The target is the farnesoic acid O-methyl transferase domain-containing protein of Capitella teleta.

Target sequence: MKIFLVLTLALFADFAMGDIDMCFMEKQTETLVFHNFTNHYPGSNHFYFGIKACEHNDLVIATTFETNMFMLYFKKGKIGAWKNNIRRWSTDQVMLNCNEMKYFWIEWSEGELSFGKGLELGNGTLYTFNDADVRPELNGGLKYFEFDGGAEFENQCISRYRWRMKNRI

Starting minibinder sequence: MRTFKELKKAFYGFQHKVLDRDPEEQFIANPDLVAEAKQLRAELREFDPEDLSPNDALVHGFIKQFLEIYLDRFQ

Backbone model:
Amino acid sequence: MKIFLVLTLALFADFAMGDIDMCFMEKQTETLVFHNFTNHYPGSNHFYFGIKACEHNDLVIATTFETNMFMLYFKKGKIGAWKNNIRRWSTDQVMLNCNEMKYFWIEWSEGELSFGKGLELGNGTLYTFNDADVRPELNGGLKYFEFDGGAEFENQCISRYRWRMKNRI
Amino acid sequence: MRTFKELKKAFYGFQHKVLDRDPEEQFIANPDLVAEAKQLRAELREFDPEDLSPNDALVHGFIKQFLEIYLDRFQ
Repeated sequence: MKIFLVLTLALFADFAMGDIDMCFMEKQTETLVFHNFTNHYPGSNHFYFGIKACEHNDLVIATTFETNMFMLYFKKGKIGAWKNNIRRWSTDQVMLNCNEMKYFWIEWSEGELSFGKGLELGNGTLYTFNDADVRPELNGGLKYFEFDGGAEFENQCISRYRWRMKNRI
Repeated sequence: MRTFKELKKAFYGFQHKVLDRDPEEQFIANPDLVAEAKQLRAELREFDPEDLSPNDALVHGFIKQFLEIYLDRFQ
């Protein structure tokens, strides 16, 4: 019973979570245009995104909590994390590829904001802010800014499975 | 007076300068960056976000927030 229940729950968890559906964002040719990630799950405290960019593409992914701004800055394919214009963490590891979409997650809860590689929350964590200014009810959404243009982005879209369950017509 | 497109470009140049500072230098006021931030804030105030496209209104809000955070630290 316990072993069967655990296996059954694991299978249902994988099925219920499903594969994360990522949708290509229309490529922008302008470098001075603000780009919003679309959040099809507005009550969630996480976001998945994809970036395909060359080392000359510098860009920022940002979110806010009231007056506090948290940023991921990609420069030469390397990532750093800033709070309110102050660098809190960086790595020399190249995280982007000019020919391959790379996926990331960002997740926040009361007093904590984390981000990492891949499409599974909590897996591949790169850095965690422990910061009382992270207050989920004050989140201002996720946005990106592209300095030189030419990067390609993917956004989480509505899962086909979740859409069918929500819209049983 | 600059157009909003030209202001965006000037802001992205400023943002690069701020984010590219060495970690220890980020706590030290840079007079040229402070002056640049004040100039950009003054120019930004000349634009009413209600007169901008929806996208540019969001950029206006982001620029404003970035500049206020910076100037609150060093002004």

All structures here are computed, and every effect on binding is a prediction that no experiment has tested.

What does L58F do in the binder's helix 3, where the leucine rests against the target's F34?

Predicted affinity decreases sharply. The new ring lies against the target's K143 instead, and the binder's K8 and N55 lose their hydrogen bonds to the target backbone. Phenylalanine may be too bulky for the space beside F34.

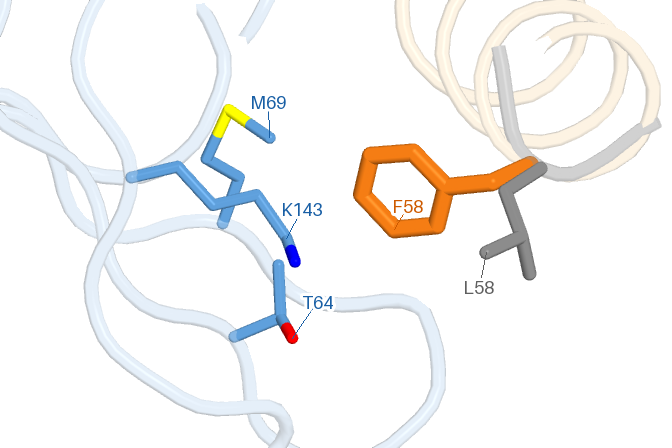
L58F near the target's T64, M69 and K143, with the old binder laid onto the new pose, the old side chain gray, the new one orange and target residues blue. The close-ups each come from a single predicted structure, whose polar contacts are dashed; the discussion ignores those that don't recur across predictions.

The binder's F66, also in helix 3, contacts the target's M71 and N85. How does F66I fare?

It ranks lower than the parent sequence. Isoleucine touches the target's M69 instead, which suggests that a shorter, branched side chain cannot cover the same surface as the ring.

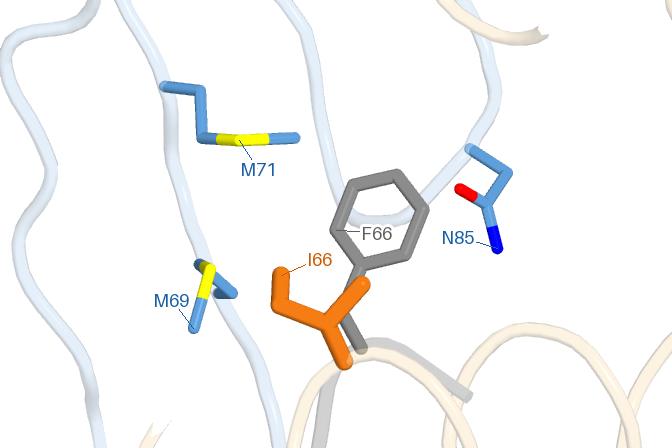
F66I with the target's M69, M71 and N85.

What if F66Y adds a hydroxyl to that ring beside the target's M71 and N85?

Predicted binding is greatly reduced. The variant cannot be placed reliably on the target, so its contacts are unknown. One possible cost is burying a polar group near methionine.

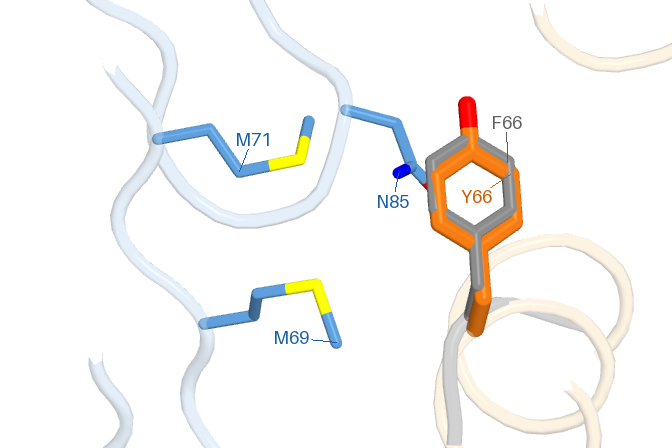
F66Y laid onto the parent's pose, with the target's M69, M71 and N85.

In helix 3, the binder's F62 meets the target's M69 and F145, while its F66 meets M71 and N85. What comes of pairing F62Y with F66L?

The result is a much poorer predicted binder. The tyrosine keeps the target's M69 but trades F145 for F34, and the leucine retains only N85. Both swaps could disturb the hydrophobic packing, and the trial does not separate them.

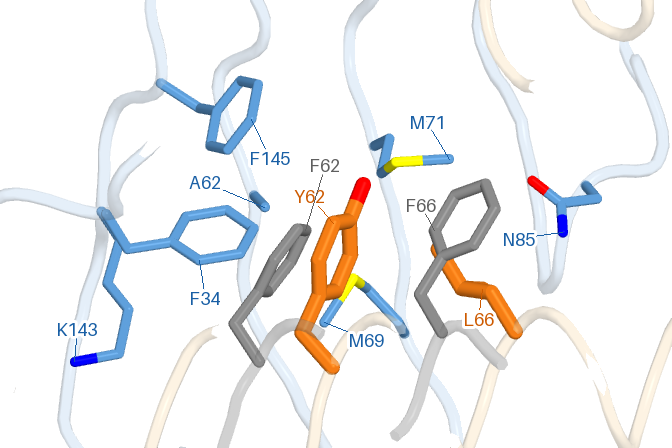
F62Y and F66L among the target's F34, A62, M69, M71, N85, K143 and F145.

The binder's K9 in helix 1 only grazes the target's L32, and its I69 in helix 3 sits against the target's M69 and N84. What happens with K9Q and I69E together?

The pair ranks far below the parent sequence. No dependable model of the complex emerges. A charge in place of a hydrophobic contact is a plausible cause, though the glutamine may also contribute.

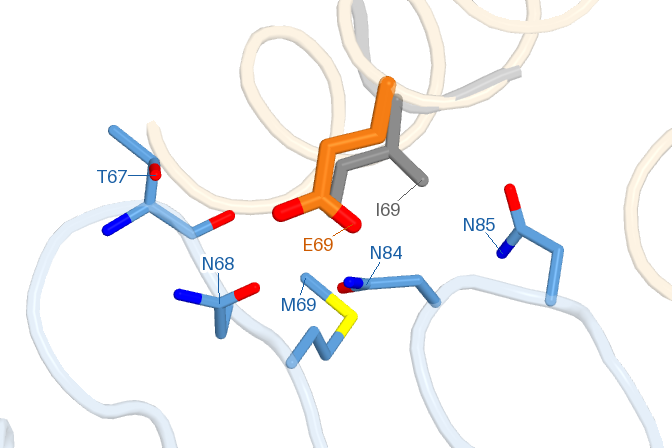
I69E laid onto the parent's pose, with the target's T67, N68, M69, N84 and N85.

In helix 1, the binder's Y12 lies among the target's L32, F145 and F147. What is the effect of removing its hydroxyl with Y12F?

The swap is predicted to weaken binding. The ring keeps the same partners, so its own contacts do not explain the result. Farther away, the binder's Q65 loses its packing against the target's M69, and its R73 loses a hydrogen bond to the target's N84 backbone.

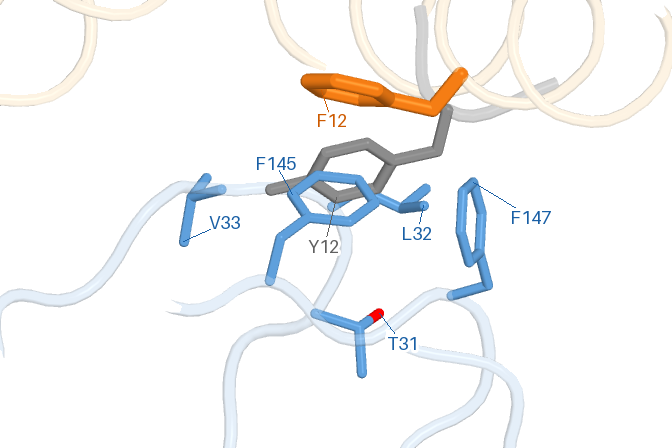
Y12F with the target's T31, L32, V33, F145 and F147.

How about Q15L in helix 1, where the binder's glutamine leans on the target's F147?

Predicted affinity decreases. Leucine still touches F147, but the binder's K8 and N55 give up hydrogen bonds to the target backbone. K8 forms a salt bridge with the target's E30, while the binder's D56 comes close to that same negative charge. These shifts may outweigh any benefit of a more hydrophobic side chain.

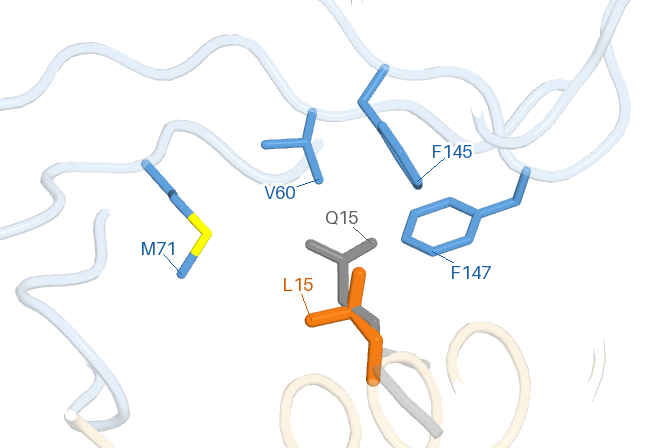
Q15L with the target's V60, M71, F145 and F147.

What follows when F66H puts histidine where the binder's phenylalanine meets the target's M71 and N85?

This variant ranks far lower, and its position on the target is uncertain. Together with the other swaps here, it suggests that the site prefers a ring that is both large and wholly nonpolar.

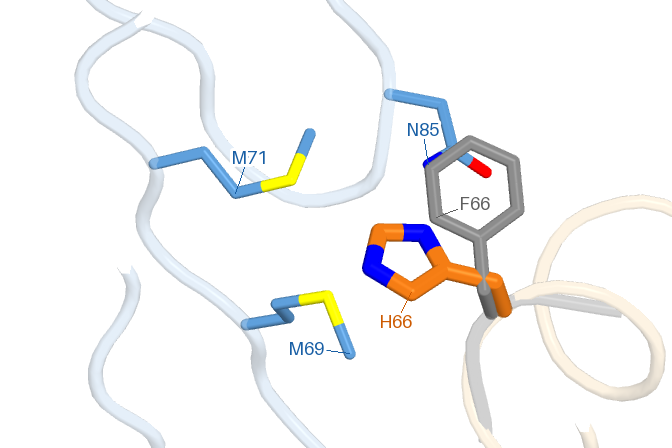
F66H laid onto the parent's pose, with the target's M69, M71 and N85.

The binder's P23, in the loop after helix 1, touches the target's R87. What does P23N do?

It is predicted to weaken binding greatly. There is no trustworthy pose to inspect, but asparagine may loosen a loop that proline holds in shape, and it offers less nonpolar surface.

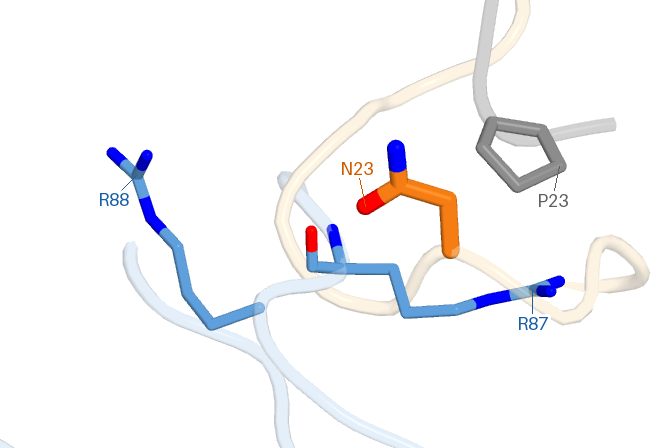
P23N laid onto the parent's pose, with the target's R87 and R88.

What does K9W do in helix 1, where the binder's lysine just brushes the target's L32?

Predicted binding is improved, and this variant becomes the parent sequence. Tryptophan settles against the target's T31 and L32, probably because its broad ring covers this loop better than a flexible, charged chain. The gain comes despite losses elsewhere, including the hydrogen bond from the binder's D20 to the target's Y73.

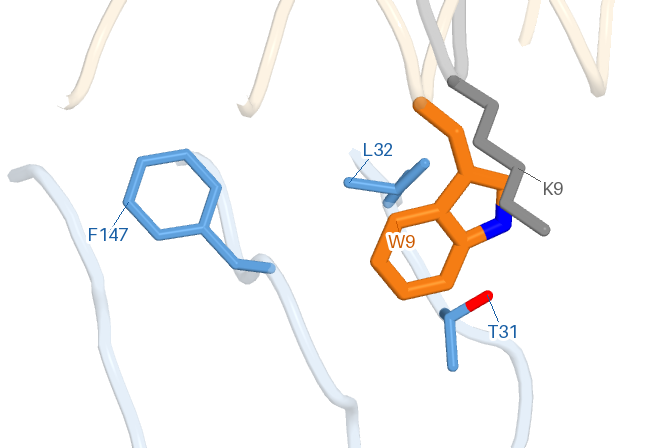
K9W with the target's T31, L32 and F147.

The binder's loop residue E25 has no lasting contact with the target. How does E25L compare with the new parent sequence?

Predicted binding is essentially unchanged, and the swap is not kept. Leucine finds no steady partner either, which likely explains why removing the charge matters so little.

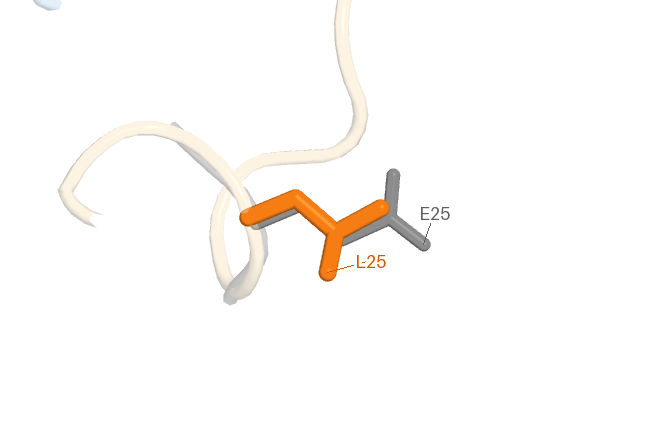
E25L, with no target residue near enough to be drawn.

What if P23W replaces the binder's loop proline, which rests on the target's R87?

Predicted affinity increases, so P23W joins K9W in the parent sequence. Tryptophan stretches along the target's R87, R88 and W89, and the backbone of the binder's R21 gains a hydrogen bond to R87, although the binder's W9 slips off the target's T31. Wider coverage of this strand may repay the loss of proline's rigidity in a way that the small asparagine cannot.

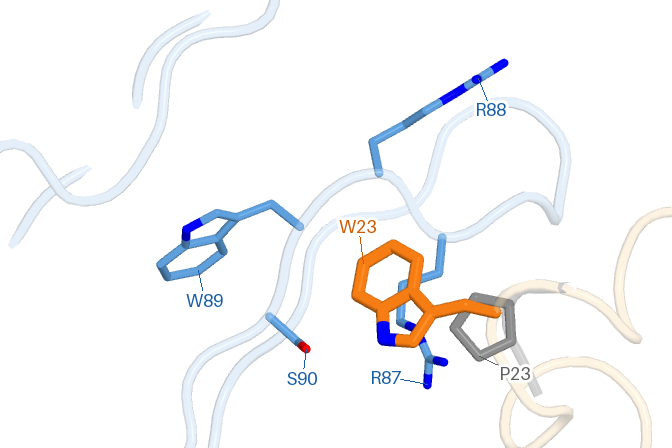
P23W with the target's R87, R88, W89 and S90.

The binder's Y12 now contacts the target's L32 and F147, and its I69 contacts the target's N84. How do Y12F and I69G fare together?

They make a far poorer predicted binder. Phenylalanine adds a contact with the target's F145, while glycine leaves N84 and scarcely reaches N85. The binder's L19 also parts from the target's M71. Glycine removes packing surface and may destabilize helix 3, but it cannot take all the blame, since Y12F alone ranks lower in the starting design.

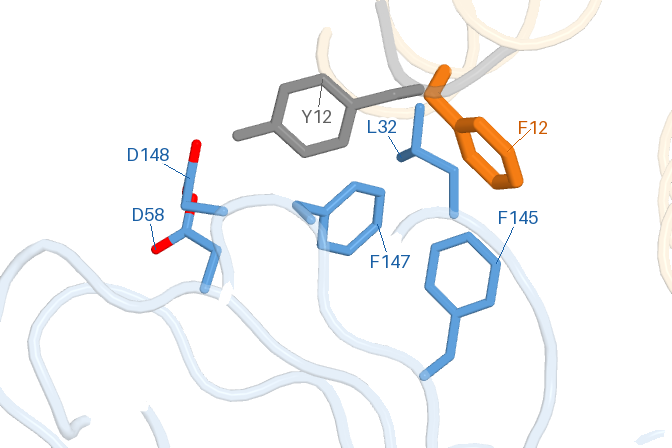
Y12F with the target's L32, D58, F145, F147 and D148.

The binder's D20 in helix 1 forms a salt bridge with the target's K75, and its loop residue F27 lies against the target's I86. What do D20Y and F27T do?

The pair ranks higher, and both swaps enter the parent sequence. Tyrosine nestles against the target's Y73, K75 and W82, while threonine makes only glancing contact with I86. The backbone of the binder's L19 gains a hydrogen bond to W82, and the binder's H16 loses its bond to Y73. Aromatic packing plausibly more than replaces the salt bridge, though neither swap is tested alone.

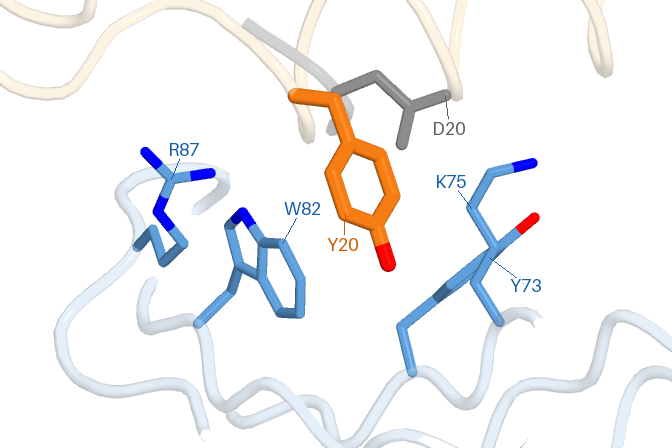
D20Y with the target's Y73, K75, W82 and R87.

What about Y70H in helix 3, where the binder's tyrosine hardly reaches the target's N85?

Predicted binding is reduced, so the tyrosine stays. Histidine is just as marginal against N85, leaving no clear local explanation. The binder's R73 does lose its hydrogen bond to the target's N84 backbone, which may contribute.

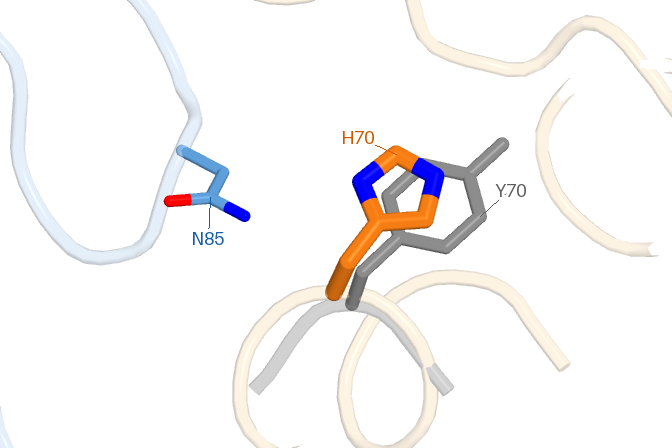
Y70H with the target's N85.

The best design carries K9W, D20Y, P23W and F27T. It ranks far higher than the starting design, and its interface is modeled with confidence.

Final sequence: MRTFKELKWAFYGFQHKVLYRDWEEQTIANPDLVAEAKQLRAELREFDPEDLSPNDALVHGFIKQFLEIYLDRFQ

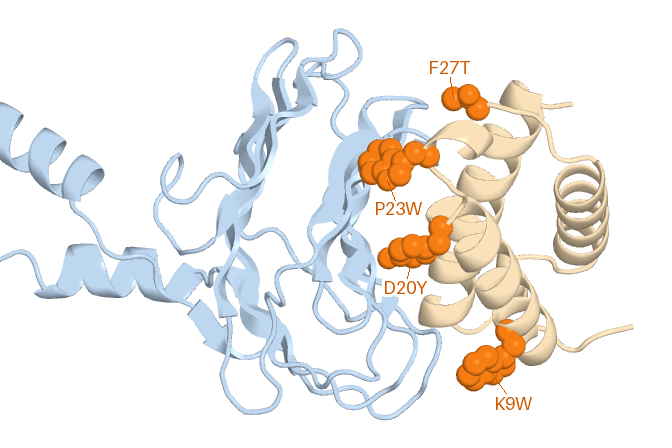
The whole final complex, with the target pale blue, the binder pale orange and the side chains that differ from the start as orange spheres.

What does this target want from a binder?

The predictions favor large aromatic side chains on helix 1 and the following loop: W9 against the target's L32, W23 along its R87 to W89, and Y20, introduced together with T27, against its Y73, K75 and W82. The binder's L19 adds hydrophobic packing nearby, and tyrosine is preferred to phenylalanine at position 12.

On helix 3, they favor keeping nonpolar side chains: L58 and V59 against the target's F34, and F62, F66 and I69 around its M69 and M71. The binder's polar K8, Q26, N55 and R73 complete the modeled interface with hydrogen bonds to the target backbone.

The predictions disfavor phenylalanine at binder position 58, smaller or more polar residues at 66, leucine at 15, asparagine at 23 and histidine at 70. Tyrosine at 62 and glutamate or glycine at 69 also look unfavorable, though that evidence comes only from paired swaps.